# Recognition of a Deinococcus DUF7079 protein by a minibinder

A lone histidine stood among the leucines of the binding site on this target, a DUF7079 domain-containing protein from Deinococcus. Its ring offered both a flat packing surface and nitrogens capable of hydrogen bonding.

Target sequence: MTSDLARRRVAWEALSELFLDTEPDLEAIARRLGRSGFDVAELDHILRGEVAPVLGGNLLAVAGVWDAFDLEPIEARYRAGRRRPGLLGRLACHLIRDDWARVRAGMEGELR

Starting binder, 69 residues: DDDDERLLRRAARRVADIVRLAVEIVATAIRRSGDPRRIRRALEDAEILVGIALDLLRKALRRLRRRQR

In silico complex, binder last:
Amino acid sequence: MTSDLARRRVAWEALSELFLDTEPDLEAIARRLGRSGFDVAELDHILRGEVAPVLGGNLLAVAGVWDAFDLEPIEARYRAGRRRPGLLGRLACHLIRDDWARVRAGMEGELR
Amino acid sequence: DDDDERLLRRAARRVADIVRLAVEIVATAIRRSGDPRRIRRALEDAEILVGIALDLLRKALRRLRRRQR
Repeated sequence: MTSDLARRRVAWEALSELFLDTEPDLEAIARRLGRSGFDVAELDHILRGEVAPVLGGNLLAVAGVWDAFDLEPIEARYRAGRRRPGLLGRLACHLIRDDWARVRAGMEGELR
Repeated sequence: DDDDERLLRRAARRVADIVRLAVEIVATAIRRSGDPRRIRRALEDAEILVGIALDLLRKALRRLRRRQR
């Protein structure tokens, strides 16, 4: 099974954890994304254009979803061809920007 | 009790972050543009963000009051 969609589902699931109302395991997220087959720039576009606009509202709840998201809304938006973050997507990315930076650093494997 | 404190701290951080983004959008428009249309759009976006922050703040305060009883 090819495919771009199968790889995207792996990325969507890992990226979705940034939006759960719980403390994310950023190292685990980075490892899963490193195995997705996408590079960091591609994952940034997927996060901003495909995941954050759908799931960002969870960040605006006092007690949001904490266990797992249904990914069907992400896939539906993707199949409809929508890639623009909008104001909500921009806000969502702003709210998780530190967590995302840590995930990116973990994926890039900074050597010391 | 620990869960409530974590939820309220997270809400407070998010309120502060939303307000910071709103300020940044307006400040950027002022720095980069003499164009009133760009400044107006930035103010409209900031108004939406401040409304979101206010709504989250009100929800958090409501939750705190119920827990105090």

The binder's first helix met that histidine, His94, while its second lay against target Leu60, Val62, Leu87 and Leu91. All structures and binding effects described here were computed, and none was measured. In each round, a script made substitutions in the template, the best binder so far.

## Round 1: p.Asp17Trp

Asp17, in the binder's first helix, had a backbone hydrogen bond with target His94, touched Leu95 and formed a salt bridge with Arg97. The tryptophan variant ranked far lower than the template. It could not be placed reliably, perhaps because the indole was too bulky for so close an approach.

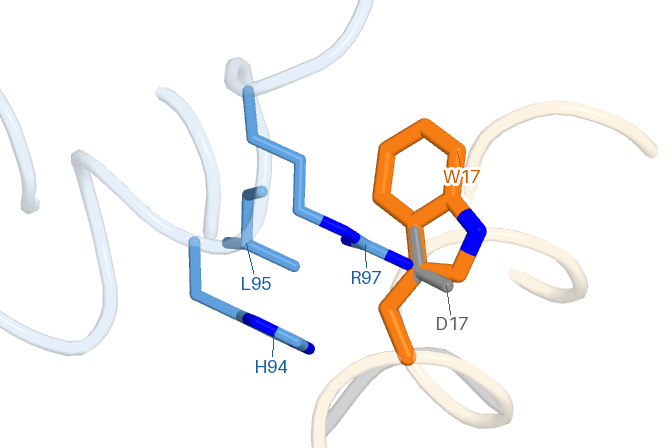
The p.Asp17Trp variant laid onto the template's pose, with the old side chain gray, the new one orange, and target His94, Leu95 and Arg97 blue. Here and below, any dashes link polar atoms that lie close in one sampled model; the text counts only contacts that most of the models share.

## Round 2: p.Glu24Lys

Binder Glu24, in the first helix, only grazed target His94. Reversing its charge was strongly disfavored by the calculation. No dependable binding mode emerged, possibly because added positive charge suited this arginine-bearing surface poorly.

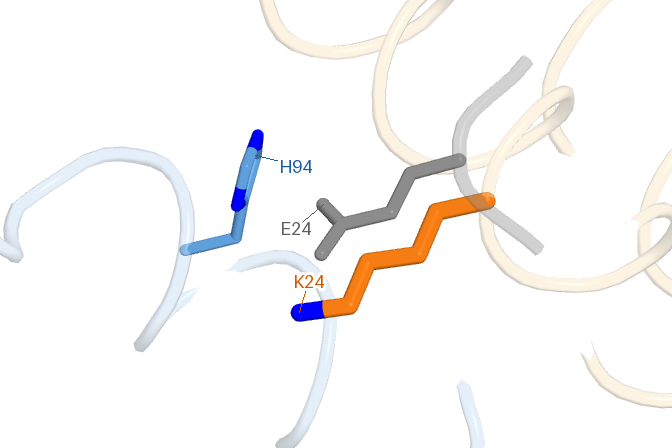
The p.Glu24Lys substitution with target His94.

## Round 3: p.Ile18Thr

Ile18, in the binder's first helix, rested against target Leu91. Threonine outperformed it in silico and entered the template. The Leu91 contact persisted, and binder Leu56 now reached target Leu60, suggesting that a smaller branched side chain let the helices settle closer.

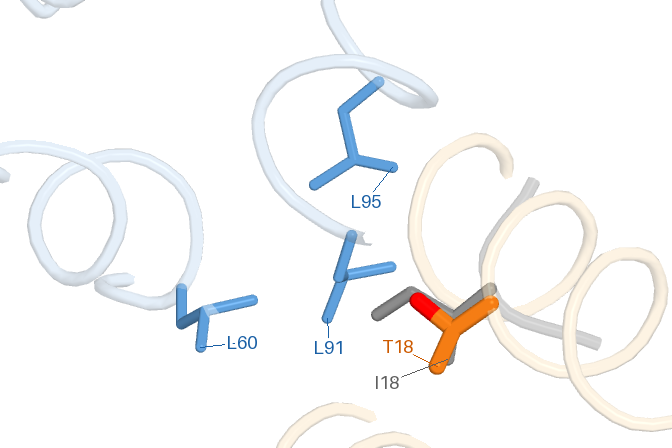
The p.Ile18Thr substitution with target Leu60, Leu91 and Leu95.

## Round 4: p.Arg14Tyr and p.Glu24Leu

Binder Arg14, in the first helix, hydrogen-bonded to the backbone of target Leu59 and lay against Leu59 and Leu95; binder Glu24 had no lasting contact. The double variant scored far below the template. Its placement was uncertain, and although losing the arginine's hydrogen bond may have mattered, either substitution could have been responsible.

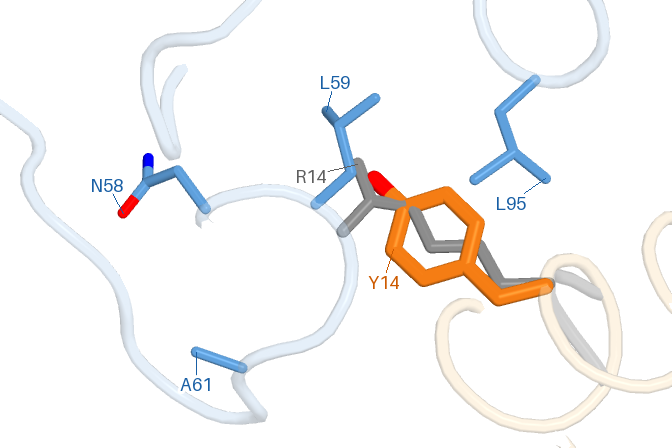
The p.Arg14Tyr substitution, laid onto the template's pose, with target Asn58, Leu59, Ala61 and Leu95.

## Round 5: p.Arg10Leu and p.Asp17Asn

In the binder's first helix, Arg10 formed a salt bridge with target Asp21, while Asp17 paired with target Arg97 and engaged His94. The neutral replacements underperformed severely in silico. They yielded no trustworthy complex, perhaps because both ion pairs were removed at once.

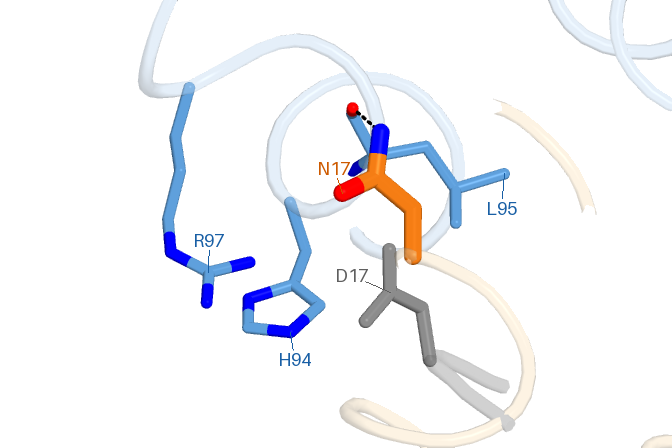
The p.Asp17Asn substitution with target His94, Leu95 and Arg97.

## Round 6: p.Lys59Phe

Lys59, in the binder's second helix, leaned on target Val62. With phenylalanine there, the design ranked much lower. The ring still touched Val62, so the contacts left the decline unexplained.

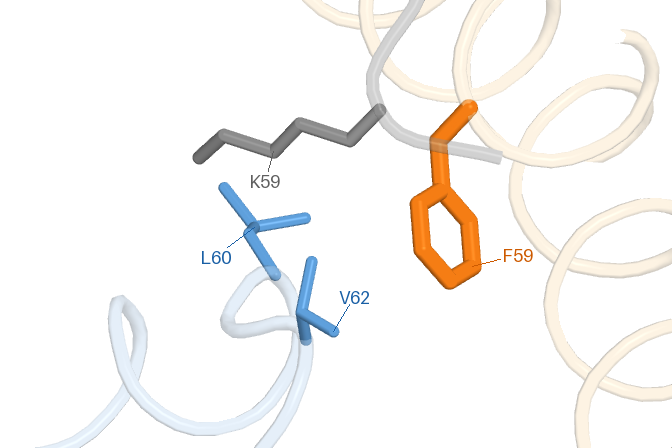
The p.Lys59Phe substitution with target Leu60 and Val62.

## Round 7: p.Arg10Tyr

Binder Arg10 was the ionic partner of target Asp21. Tyrosine in its place scored below the template. It hydrogen-bonded to the backbone of target Leu59, but the salt bridge vanished, as did the packing of binder Arg14 against Leu59. The neutral bond apparently did not repay those losses.

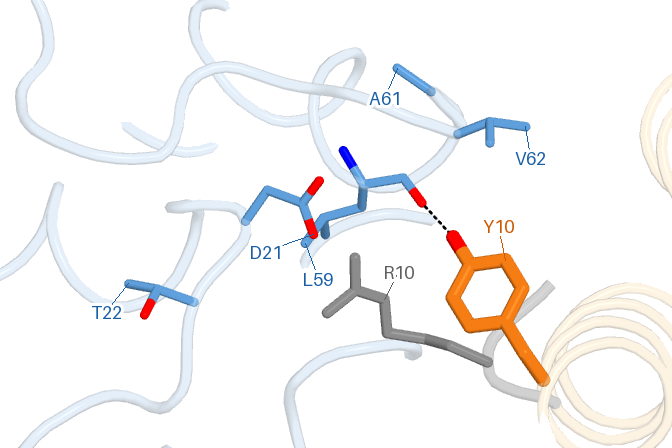
The p.Arg10Tyr substitution with target Asp21, Thr22, Leu59, Ala61 and Val62.

## Round 8: p.Arg14Met

Binder Arg14 spanned target Leu59 and Leu95 and bonded to the Leu59 backbone. Methionine was heavily disfavored by the calculation. Only the Leu95 contact survived, probably because methionine could mimic arginine's hydrocarbon stem but not its hydrogen-bonding tip.

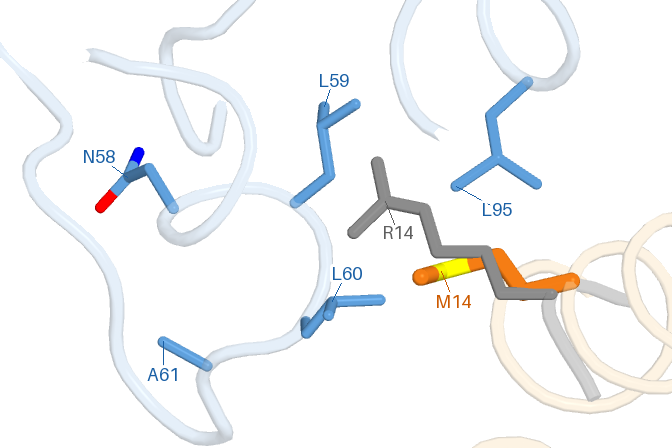
The p.Arg14Met substitution with target Asn58, Leu59, Leu60, Ala61 and Leu95.

## Round 9: p.Thr18Glu

Binder Thr18 sat against target Leu91. The glutamate variant ranked far lower. It found no convincing orientation, plausibly reflecting the cost of burying a carboxylate among leucines.

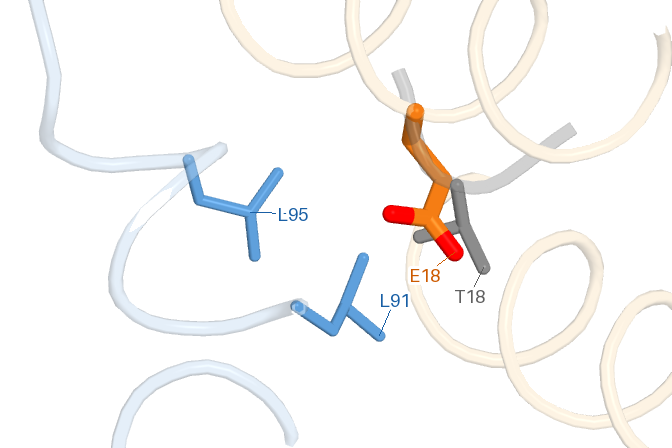
The p.Thr18Glu substitution with target Leu91 and Leu95.

## Round 10: p.Leu21Ile and p.Ile48Met

Leu21, in the binder's first helix, contacted target Leu91 and His94; Ile48, in the second, met target Leu87. Together the substitutions greatly underperformed in silico. The modelled complex was unreliable, hinting that side-chain shape mattered even with hydrophobicity conserved, though neither change was tested alone.

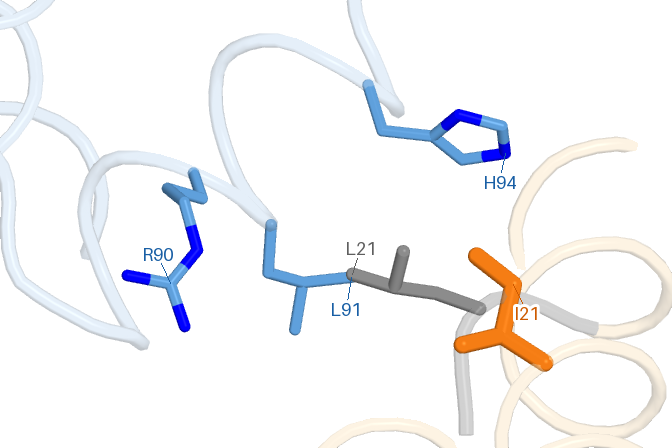
The p.Leu21Ile substitution with target Arg90, Leu91 and His94.

## Round 11: p.Leu21Tyr

Binder Leu21 again started against target Leu91 and His94. The tyrosine variant scored above the template and replaced it. Tyr21 kept both partners and added target Arg90, which also gained a salt bridge with binder Asp45. The broad ring probably suited the flat histidine and arginine groups, outweighing the contacts lost between binder Asp17, Ile25 and Lys59 and target Arg97, Arg90 and Val62, respectively.

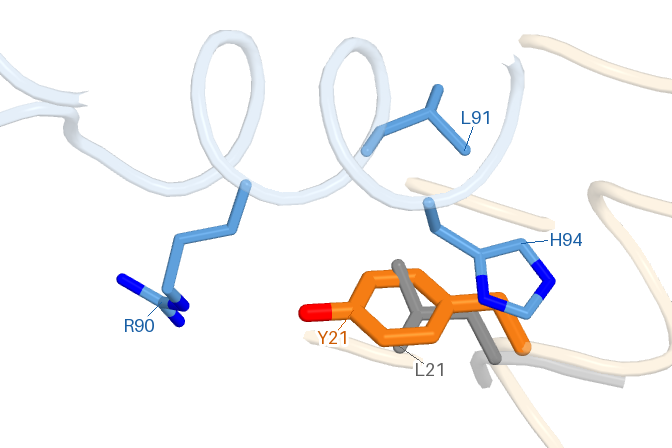
The p.Leu21Tyr substitution with target Arg90, Leu91 and His94.

## Round 12: p.Arg63Glu

Arg63, late in the binder's second helix, touched target Val62. Glutamate ranked about level with it, and the template stood. The contact remained, suggesting that it depended on the side chain's stem more than its charge.

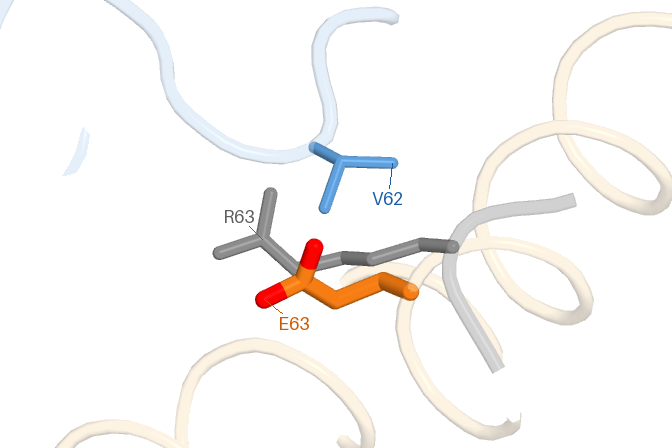
The p.Arg63Glu substitution with target Val62.

## Round 13: p.Ala60Thr

Binder Ala60, in the second helix, merely brushed target Val62. The substitution left the ranking essentially unchanged and was not retained. Threonine made equally faint contact, as might be expected at the rim of an interface.

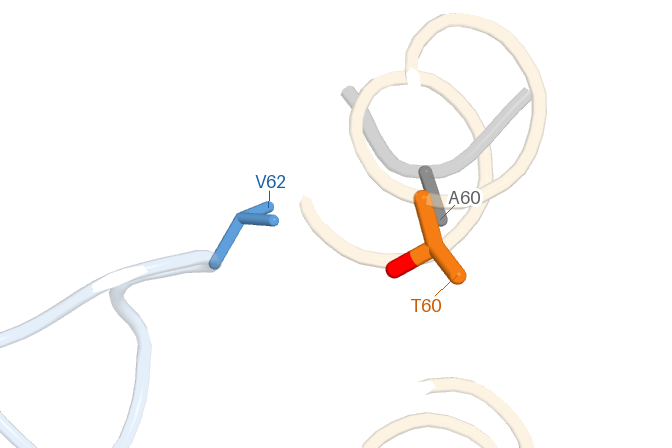
The p.Ala60Thr substitution with target Val62.

## Round 14: p.Thr18Leu and p.Leu49Ile

Binder Thr18 touched target Leu91, and binder Leu49, in the second helix, bridged target Leu87 and Leu91. The pair scored far below the template. Leu18 reached target Leu60, Leu91 and Leu95, and binder Leu56 gained target Val62. However, binder Ile49 and Ile52 lost target Leu91, and binder Arg14 no longer lay against target Leu59. Added bulk at position 18 may have displaced its neighbors, although altered branching at 49 could also have contributed.

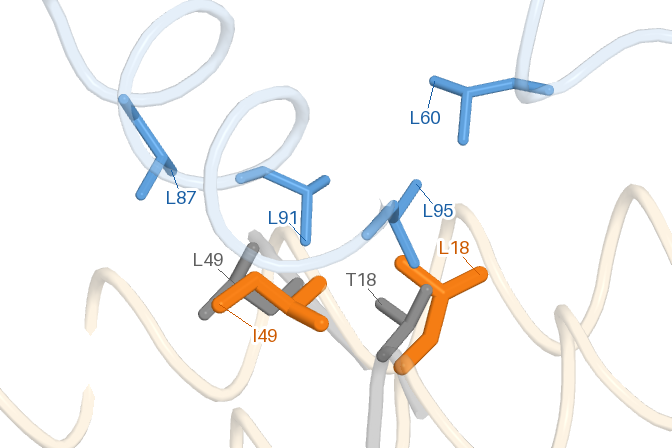
The p.Thr18Leu and p.Leu49Ile substitutions with target Leu60, Leu87, Leu91 and Leu95.

## Round 15: p.Arg14Phe

Binder Arg14 still bonded to the backbone of target Leu59 and covered Leu59 and Leu95. Phenylalanine underperformed in silico. It touched both leucines, and binder Asp17 regained its salt bridge with target Arg97, leaving the missing hydrogen bond as the likeliest cause.

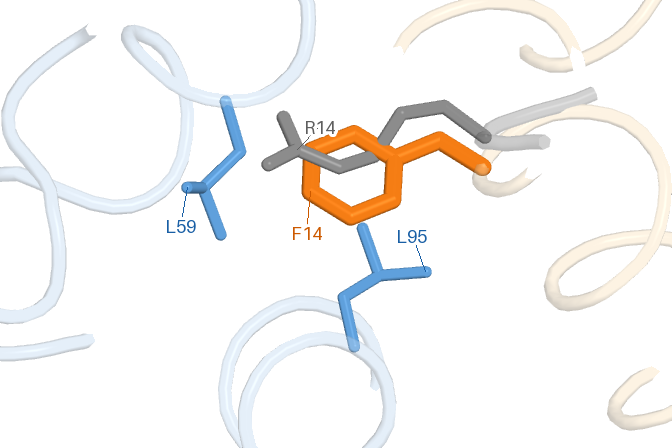
The p.Arg14Phe substitution with target Leu59 and Leu95.

## Round 16: p.Asp17Gly and p.Leu57Ala

In the template, binder Asp17 retained only its backbone hydrogen bond with target His94, while Leu57, in the binder's second helix, had no consistent target partner. The calculation favored the double variant, which became the template. Gly17 preserved the bond, which needed no side chain, and binder Arg10 gained a hydrogen bond to the backbone of target Asn58. Reduced bulk may have eased the fit, but neither substitution could be credited individually.

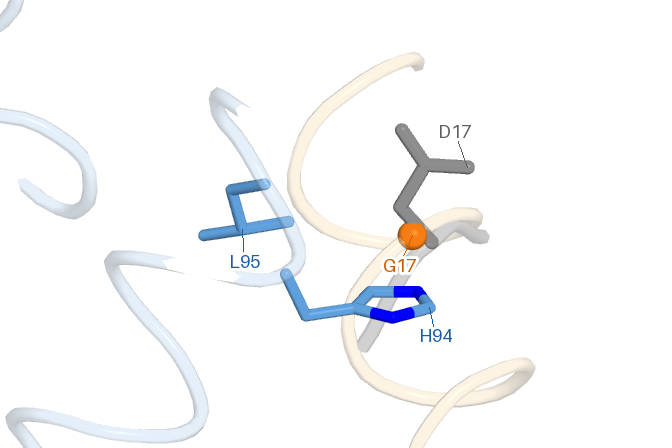
The p.Asp17Gly substitution with target His94 and Leu95.

## Round 17: p.Arg6Lys and p.Arg10Trp

Arg6, in the binder's first helix, made no persistent contact, whereas binder Arg10 lay against target Asp21, paired with its charge and bonded to the backbones of Asn58 and Ala61. This combination ranked lower. Trp10 rested on target Leu60, Ala61 and Val62, and binder Arg14 lost target Leu95. Nonpolar contact seemed a poor exchange for the polar network, though an effect of Lys6 was not excluded.

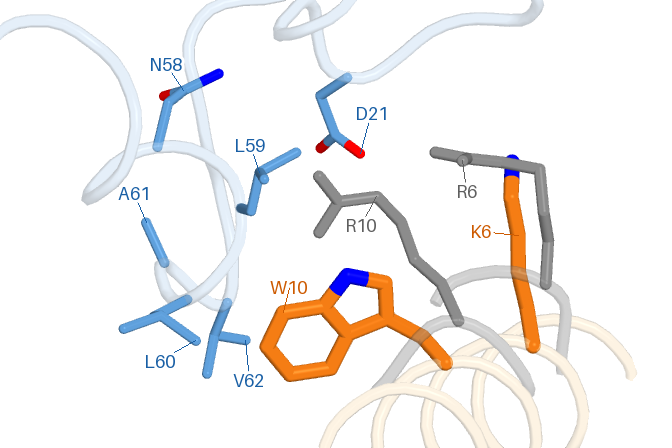
The p.Arg10Trp and p.Arg6Lys substitutions with target Asp21 and Asn58 through Val62.

## Round 18: p.Arg10Leu

Binder Arg10 linked target Asp21 with the Asn58 and Ala61 backbones. Leucine was disfavored by the calculation. It only skimmed Asp21, presumably lacking the reach, charge and hydrogen-bond donors to sustain that network.

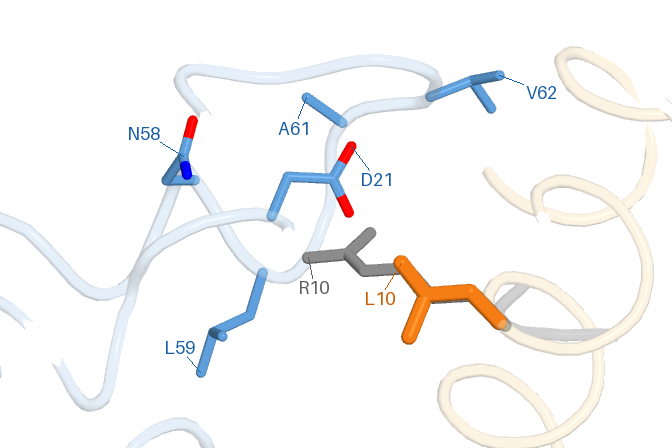
The p.Arg10Leu substitution with target Asp21, Asn58, Leu59, Ala61 and Val62.

## The resulting design

The best design came from round 16 and carried p.Asp17Gly, p.Ile18Thr, p.Leu21Tyr and p.Leu57Ala. It ranked far higher than the starting binder, and its interface was predicted with confidence.

Final sequence: DDDDERLLRRAARRVAGTVRYAVEIVATAIRRSGDPRRIRRALEDAEILVGIALDLARKALRRLRRRQR

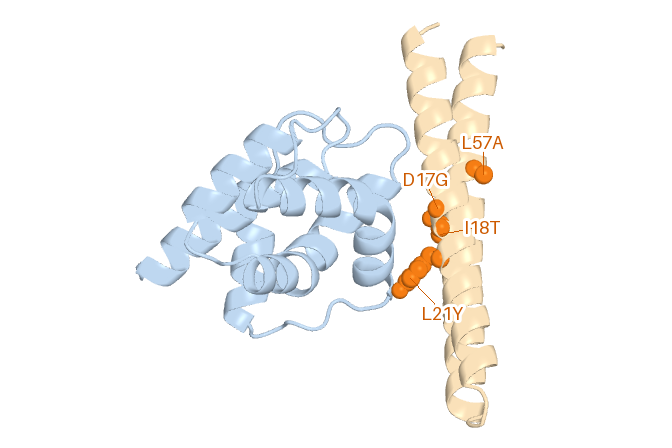
The final complex, with the target pale blue, the binder pale orange and side chains that differ from the start as orange spheres.

## What the target asked of a binder

The predictions favored arginine at binder positions 10 and 14, the first pairing with target Asp21 and both donating hydrogen bonds to the target backbone between Asn58 and Ala61. Further along the helix, they favored a compact threonine at 18 against target Leu91 and a tyrosine at 21 across target Arg90, Leu91 and His94. Position 17 held His94 through a backbone bond, for which glycine sufficed.

On the second helix of the best design, aliphatic Ile48, Leu49, Ile52 and Leu56 covered target Leu60, Leu87 and Leu91, while binder Asp45 paired with target Arg90. Binder positions 60 and 63 tolerated the changes tried.

The calculations argued against aromatic or nonpolar replacements for either anchoring arginine, and against tryptophan at 17, glutamate at 18, lysine at 24 and phenylalanine at 59. Even conservative-looking paired changes to the packing residues fared poorly, and extra hydrophobic contact brought no predicted benefit where it came at the expense of existing packing or hydrogen bonds.